# An antibody Fv against an aminomethyltransferase C-terminal domain

The surface this antibody covers runs from a hydrophobic patch beside a short helix, across several strands, to a stretch where charged side chains sit next to a proline. It belongs to a bacterial aminomethyltransferase C-terminal domain-containing protein, and the sequence shown may be just one domain of it.

Target: MQGVQMAGKRLPLPGTKVYVEGREVGEVSSGVFSPMLDCGIAFAFVDSSIPLGTPCTLELRGRHEPATIVSKRFLKKAKS

Starting Fv: VH: QVQLQESGPGLVKPSETLSLTCTVSGYSIAYVNYWNWIRQPFGKGLEWMGYINYNGNTNFNPSLKNRVTISRDTSKNQFSLKLSSVTAADTAVYYCARGRAAYEMDYWGQGTTVTVSS VL: DIQMTQSPSSLSASVGDRVTITCRASQDIFKYLNWYQQKPGKAPKLLIYYADYLQSGVPSRFSGSGSGTDYTFTISSLQPEDIATYFCQQAKRLPLTFGGGTKLEIK

Modelled complex:
Amino acid sequence: MQGVQMAGKRLPLPGTKVYVEGREVGEVSSGVFSPMLDCGIAFAFVDSSIPLGTPCTLELRGRHEPATIVSKRFLKKAKS
Amino acid sequence: QVQLQESGPGLVKPSETLSLTCTVSGYSIAYVNYWNWIRQPFGKGLEWMGYINYNGNTNFNPSLKNRVTISRDTSKNQFSLKLSSVTAADTAVYYCARGRAAYEMDYWGQGTTVTVSS
Amino acid sequence: DIQMTQSPSSLSASVGDRVTITCRASQDIFKYLNWYQQKPGKAPKLLIYYADYLQSGVPSRFSGSGSGTDYTFTISSLQPEDIATYFCQQAKRLPLTFGGGTKLEIK
């Protein structure tokens, strides 16, 4: 399980698909808005071979929202 | 409000090391983001120099041929640039900037001019 | 490295005109493209991210579009305060690279 930082403020729902270069690589397990980071954050099951910092997208209502794969540890500090 | 401000000497002699510091307020540099240095020679385009990310890892533009070091001091909420062996070609305005999840740079410092001259 | 070819290098237009600036990437960048405005003596300001998302606080006359290697930035009705140089920047791969810029002047 890895963290996902959204570029925008939209909150992904559980089951939201995660894509890298058009290829599905995982899905969201939970999401929340972080006031501290001023963006949406998520925890997702993502192929473990994908490095931290990898640009990705989350498909929300048929539209791909930009995001980045990040350390879940650093996201947990910002969740509160 | 997130604010970034560059500081450091405006004049550096050839062959010496350029050293600049970016002071960040309103956001911790230890939180999830990327802390960039970008430069712009007068009247010319922008060149990304590198970043230091939230966990202290760095990436540099290979065009700078290992002359670049980027470091941080999280206790002062600052990150810094060193560029070694400077020449007149390194004369530029230097910016620090916050990078977000799409590597977009949403907050920039005002820029500081560094002139390389004898 | 991904090279960004921006055109035109300069442009003169009248208030109220529709202005279009293009960037071409040397390879597919999967919409990882950002647009910046830089006024004389100032730092760049982010306008558009991920090809077509408007940054918060940016007027709606600014927009972006494109996919693959070809991207377009549009000002729907040029205003006097839009005098600036505009840059694209790819965000798909390191090193991050910028287009050469488009200097926009009002006739």

Residues are numbered sequentially along each chain, not by an antibody scheme. However believable they look, the structures and binding effects here are computed, not measured. Each mutant is compared with the parent sequence, meaning the best design up to that point.

## The helix patch and the Pro66 stretch

Changing heavy-chain Val32 to Leu and Tyr54 to Pro gives a mutant that is predicted to bind worse. In the parent, both residues rest on the target's Val70 and Phe74, and Tyr54 hydrogen-bonds to the Ser71 backbone. Leu32 keeps a backbone hydrogen bond to target Gln5 and reaches Leu37 and Leu75, while Pro54 touches only Phe74. Losing Val70 and the Ser71 bond may outweigh the new packing.

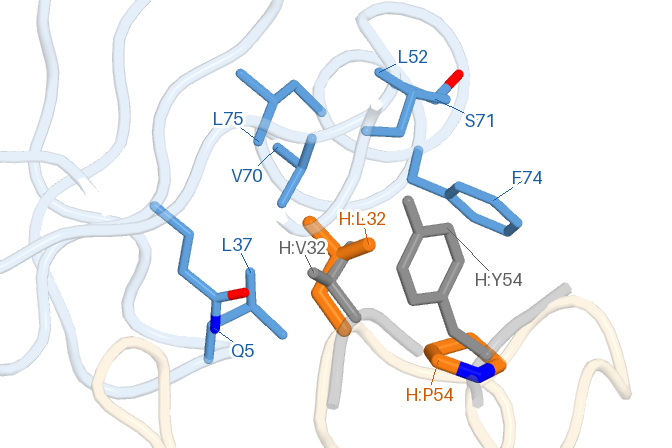
Heavy-chain Val32 to Leu and Tyr54 to Pro near target Val70, Ser71 and Phe74, with old side chains in gray, new ones in orange and target residues in blue. Only one of the repeated predictions is pictured each time, with dashes for its possible hydrogen bonds; some don't hold up in repeat predictions, and the text doesn't count them.

With light-chain Tyr49 to Trp and Tyr53 to Thr, predicted binding is far weaker. Tyr49, a framework residue, normally lies against target Ala7 and Pro66. Tyr53, in CDR-L2, spans Arg63, Glu65 and Pro66 and hydrogen-bonds to Arg63 and the His64 backbone. The mutant cannot be placed reliably, so crowding by Trp and the short reach of Thr are both only guesses.

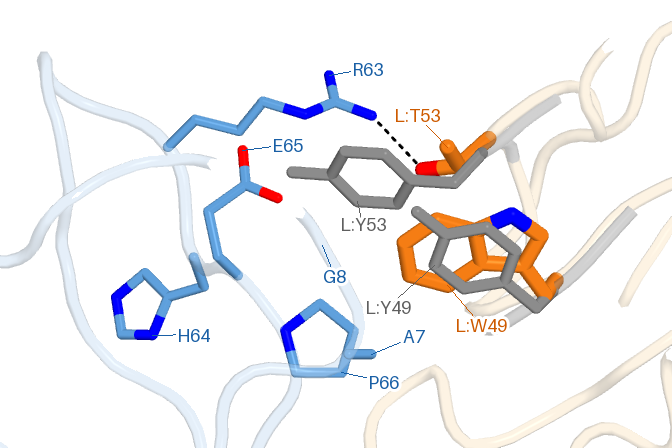
Light-chain Tyr49 to Trp and Tyr53 to Thr beside target Ala7 and Arg63 through Pro66.

On its own, heavy-chain Tyr54 to His ranks far worse. No trustworthy pose emerges. The smaller, more polar ring of histidine may be unable to cover target Val70 and Phe74 while also reaching Ser71, a combination that proline does not manage either.

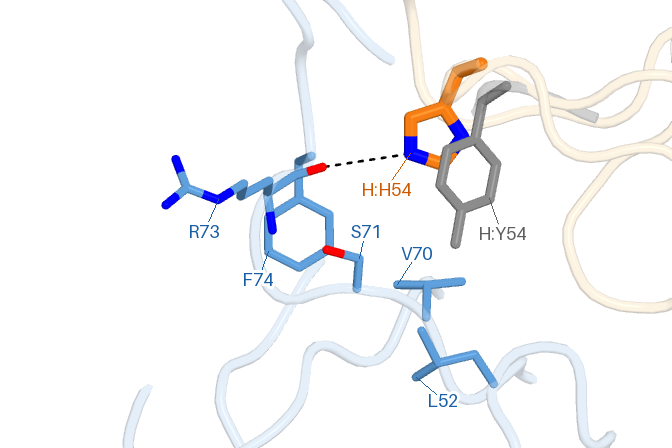
Heavy-chain Tyr54 to His beside target Val70, Ser71 and Phe74.

## The backbone at Gly53

Replacing heavy-chain Tyr103 with Thr is predicted to be very harmful. This CDR-H3 tyrosine hydrogen-bonds to the backbone of target Gly53. Threonine also has a hydroxyl, but probably holds it too close to the main chain to bridge the gap, though the pose is too uncertain to check.

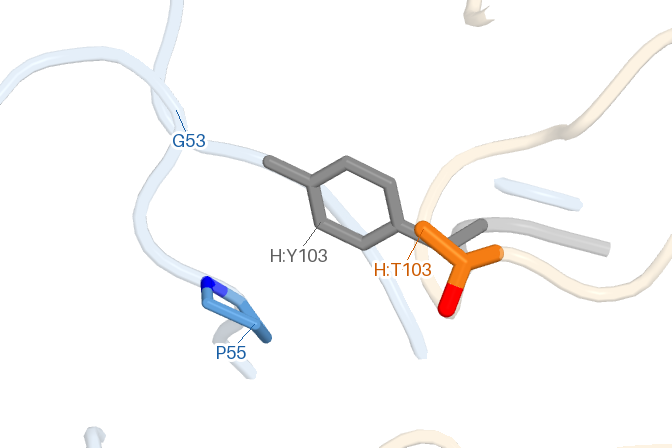
Heavy-chain Tyr103 to Thr near target Gly53 and Pro55.

The replacement of heavy-chain Tyr103 with Lys is predicted to destabilize the complex. Lysine only grazes target Gly53, and a new contact between light-chain Tyr50 and target His64 evidently does not compensate. Taken with the threonine result, this suggests that the site favors a polar group held out on a long, rigid support.

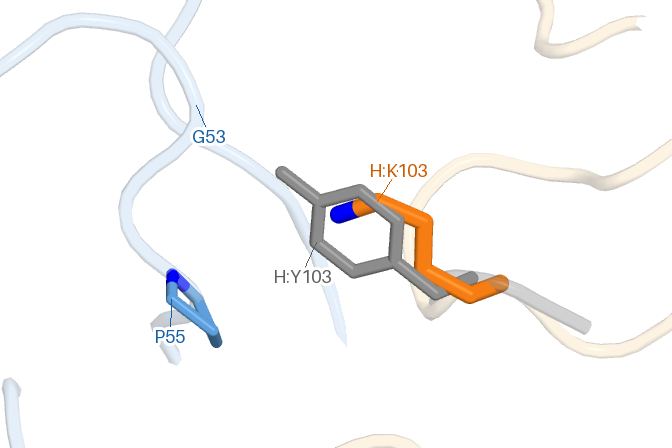
Heavy-chain Tyr103 to Lys near target Gly53 and Pro55.

## The loops and the central strands

A mutant combining heavy-chain Tyr31 to Phe with light-chain Phe30 to Leu is predicted to bind much worse. The original rings meet separate target loops, Tyr31 at Met36 and Leu37, and Phe30 at Glu21. One replacement removes a hydroxyl and the other an aromatic face, but without a dependable pose the contacts do not explain the drop.

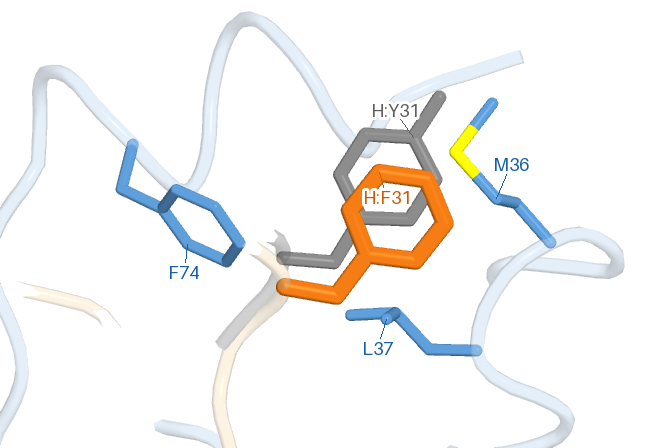
Heavy-chain Tyr31 to Phe beside target Met36, Leu37 and Phe74.

Heavy-chain Tyr31 to Trp together with Ala101 to Glu also ranks far worse. In the parent, Ala101 nestles among target Gln5, Met6, Ala7 and Ala67, and its backbone hydrogen-bonds to Thr68. A long, charged side chain could be hard to fit there. Still, the mutant's placement is unresolved, and the bulk of Trp31 may contribute.

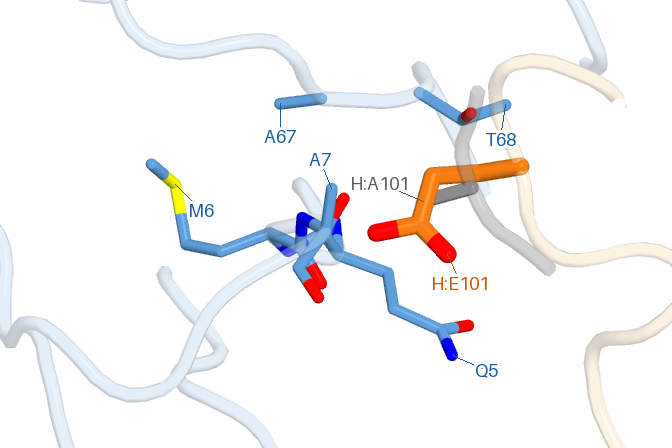
Heavy-chain Ala101 to Glu among target Gln5, Met6, Ala7, Ala67 and Thr68.

Predicted binding is far stronger with heavy-chain Arg100 to Lys and light-chain Tyr32 to Phe. Arg100 hydrogen-bonds to the backbone of target Asp38, whereas Lys100 only brushes Asp38 and Ala7. Phe32 stays against target Pro55 and trades the tyrosine's bond to the Cys56 backbone for packing on that residue. A plain ring may suit this spot better, but the contacts hardly account for so large a gain, and neither replacement can be credited alone. Both enter the parent sequence.

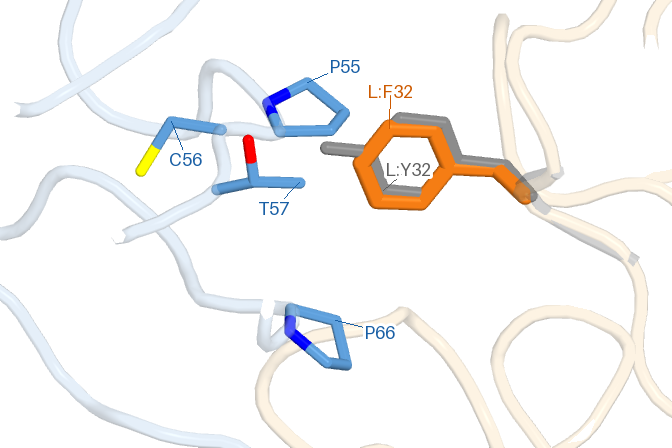
Light-chain Tyr32 to Phe beside target Pro55, Cys56 and Thr57.

## From Glu21 to Pro66

Light-chain Phe30 to Met is predicted to bind worse. Methionine still touches target Glu21, but light-chain Lys92 no longer packs against that glutamate. A flat ring may organize this corner better than a flexible chain does.

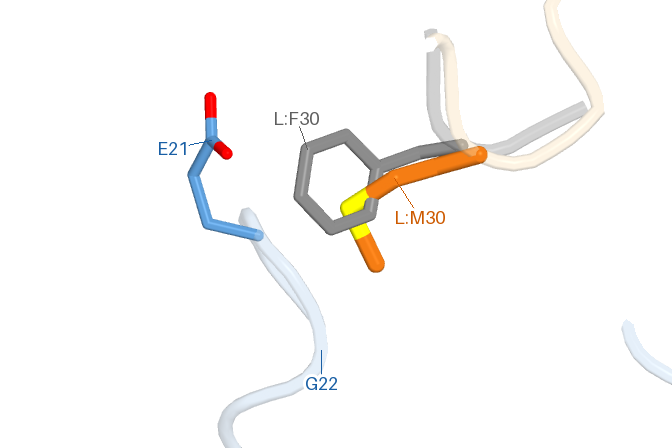
Light-chain Phe30 to Met beside target Glu21 and Gly22.

Pairing light-chain Phe32 to Leu with Tyr50 to Asp is predicted to destabilize the complex severely. The parent's rings cover neighboring ground, Phe32 on target Pro55 and Cys56, and Tyr50 on Thr57 and Pro66. Prolines make good partners for aromatic faces, so removing both rings and adding a charge is a plausible cause, although the mutant has no reliable pose.

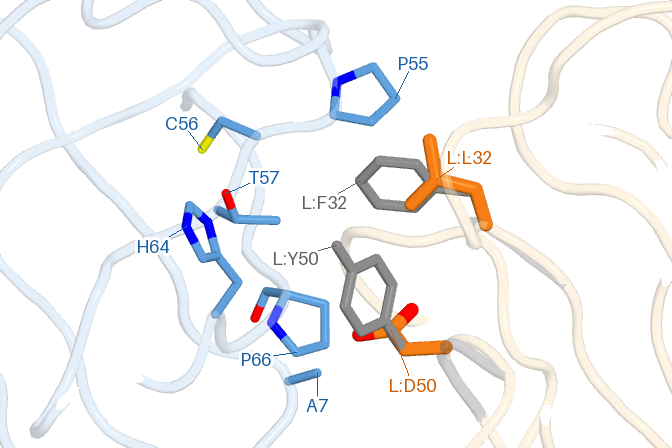
Light-chain Phe32 to Leu and Tyr50 to Asp, laid onto the earlier design's pose, near target Pro55, Cys56, Thr57 and Pro66.

Light-chain Phe30 to Tyr is predicted to be harmless, ranking about level with the parent. The ring lies on target Glu21 as before, and its hydroxyl finds no new partner. Either ring seems to serve, and the parent keeps Phe30.

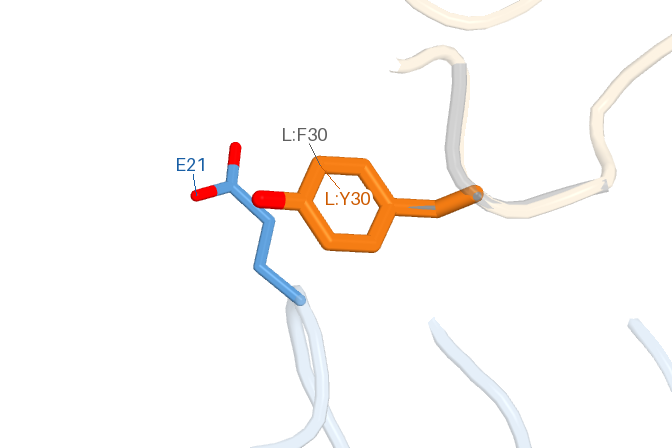
Light-chain Phe30 to Tyr beside target Glu21.

The mutant with light-chain Phe32 to Val and Tyr53 to Trp ranks far worse. Val32 touches target Pro55 but falls short of Cys56. Trp53 still covers Arg63, Glu65 and Pro66, but without the tyrosine's hydrogen bonds. Farther away, heavy-chain Tyr54 loses target Val70, and heavy-chain Ala101 loses Gln5 and Met6. The whole Fv may have shifted, and a new bond from heavy-chain Lys100 to the target's Ala7 backbone does not make up the difference.

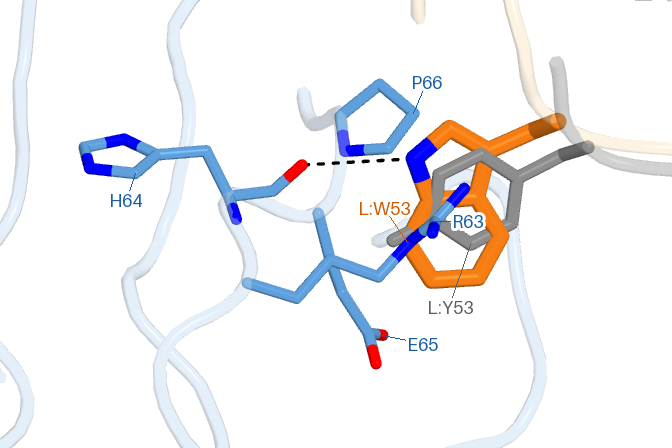
Light-chain Tyr53 to Trp beside target Arg63, His64, Glu65 and Pro66.

Predicted binding is also much weaker for light-chain Tyr50 to Leu with Tyr53 to Trp. Both tyrosines rest on target Pro66 in the parent, and the mutant settles into no convincing pose. Their replacements remain hydrophobic, which hints that ring shape or hydroxyl position matters here, though the two effects cannot be separated.

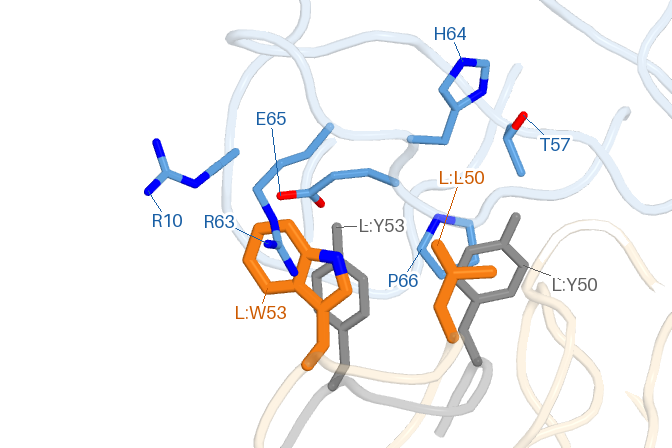
Light-chain Tyr50 to Leu and Tyr53 to Trp around target Thr57, Arg63 and Pro66.

## The Met36 and Leu37 loop

Heavy-chain Tyr31 to Asn is predicted to bind better. The smaller side chain still meets target Met36 and Leu37, while heavy-chain Tyr27 loses its contact with Leu37. These contacts do not explain the gain, but they suggest that position 31 can do without a ring. Asn31 joins the parent sequence.

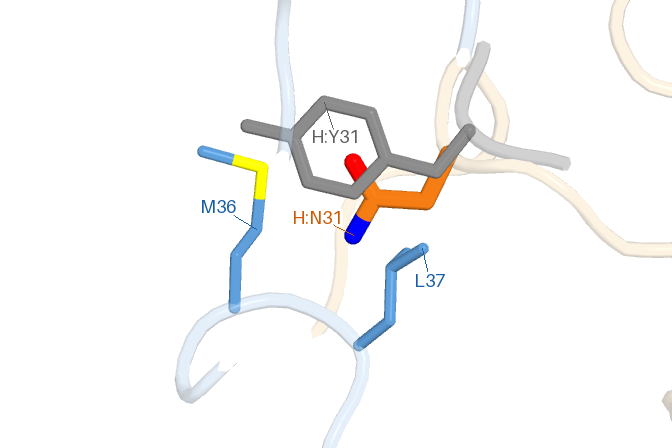
Heavy-chain Tyr31 to Asn beside target Met36 and Leu37.

Changing heavy-chain Asn31 back to Tyr, along with Glu104 to Ala, is predicted to stabilize the complex. Tyr31 sits on target Met36 and Leu37, and heavy-chain Tyr27 regains Leu37. Glu104 only skims target Ala7, and Ala104 makes no lasting contact. Elsewhere in the heavy chain, Val32 reaches target Leu75 and Lys100 packs on Ala7, while Ala101 loses its bond to Thr68 and Ala102 leaves Pro66.

This mutant differs from the earlier Tyr31 parent only at position 104, so its advantage over that design points to the alanine. Removing a charge with no clear partner on the target may let CDR-H3 settle differently. Both replacements are carried forward.

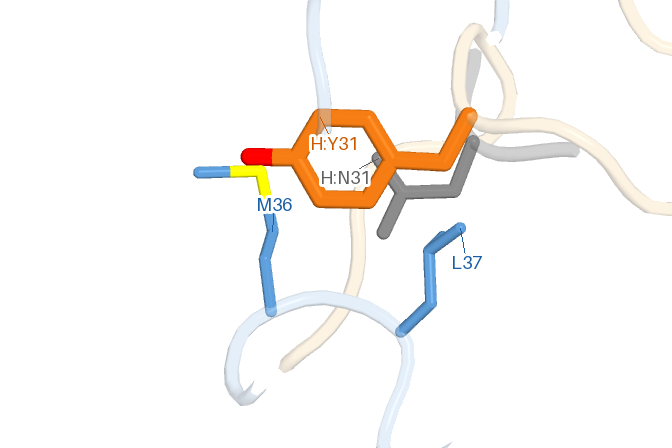
Heavy-chain Asn31 to Tyr beside target Met36 and Leu37.

## The charged edges

Light-chain Phe30 to Val with Tyr53 to Ile is predicted to be harmful. Val30 has no steady hold on target Glu21. Ile53 keeps only Pro66, giving up the packing and hydrogen bonds that Tyr53 now makes with Arg63 and Glu65, as well as the bond to the His64 backbone. The salt bridge from light-chain Asp52 to target Arg63 also disappears. Short, branched side chains seem poorly matched to these polar sites.

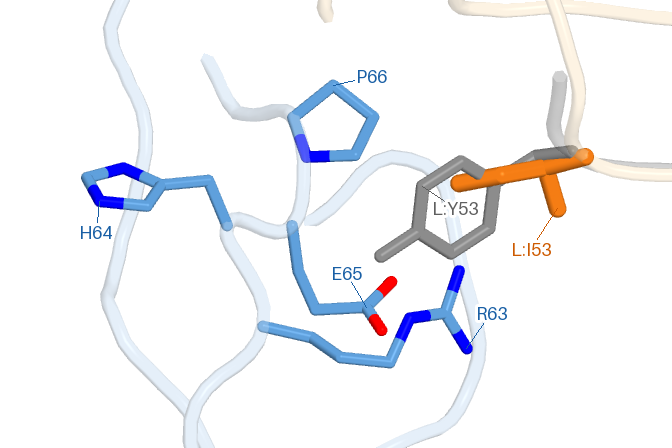
Light-chain Tyr53 to Ile beside target Arg63, His64, Glu65 and Pro66.

## What the target wants

The best design overall carries heavy-chain Arg100 to Lys and Glu104 to Ala, plus light-chain Tyr32 to Phe. It is predicted to bind far better than the starting Fv, with a confidently modelled interface.

Final Fv: VH: QVQLQESGPGLVKPSETLSLTCTVSGYSIAYVNYWNWIRQPFGKGLEWMGYINYNGNTNFNPSLKNRVTISRDTSKNQFSLKLSSVTAADTAVYYCARGKAAYAMDYWGQGTTVTVSS VL: DIQMTQSPSSLSASVGDRVTITCRASQDIFKFLNWYQQKPGKAPKLLIYYADYLQSGVPSRFSGSGSGTDYTFTISSLQPEDIATYFCQQAKRLPLTFGGGTKLEIK

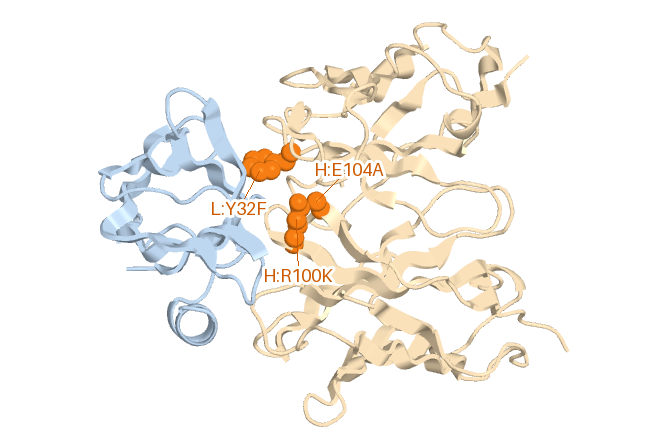
The final complex, with the target in pale blue, the binder in pale orange and side chains that differ from the start as orange spheres.

On the heavy chain, the predictions favor tyrosines that reach the target's backbone: Tyr54 at Ser71, where it also covers Val70 and Phe74, and Tyr103 at Gly53. Val32 fills the hydrophobic patch, and Ala101 fits the close quarters around target Ala7. Alanine is preferred to glutamate at 104, while position 31 accepts Tyr or Asn.

On the light chain, they favor Phe or Tyr at 30 against target Glu21, and Phe32 on Pro55 and Cys56, though its gain comes paired with heavy-chain Lys100. Tyr49, Tyr50 and Tyr53 surround target Pro66, with Tyr53 also supplying hydrogen bonds. Light-chain Asp52 and Lys92 form salt bridges with target Arg63 and Glu21, respectively.

The predictions argue most clearly against replacing heavy-chain Tyr54 or Tyr103. With less certainty, because those replacements come in pairs, they also discourage altering the tyrosines around Pro66, shrinking light-chain Phe32, or putting a large, charged side chain at heavy-chain position 101.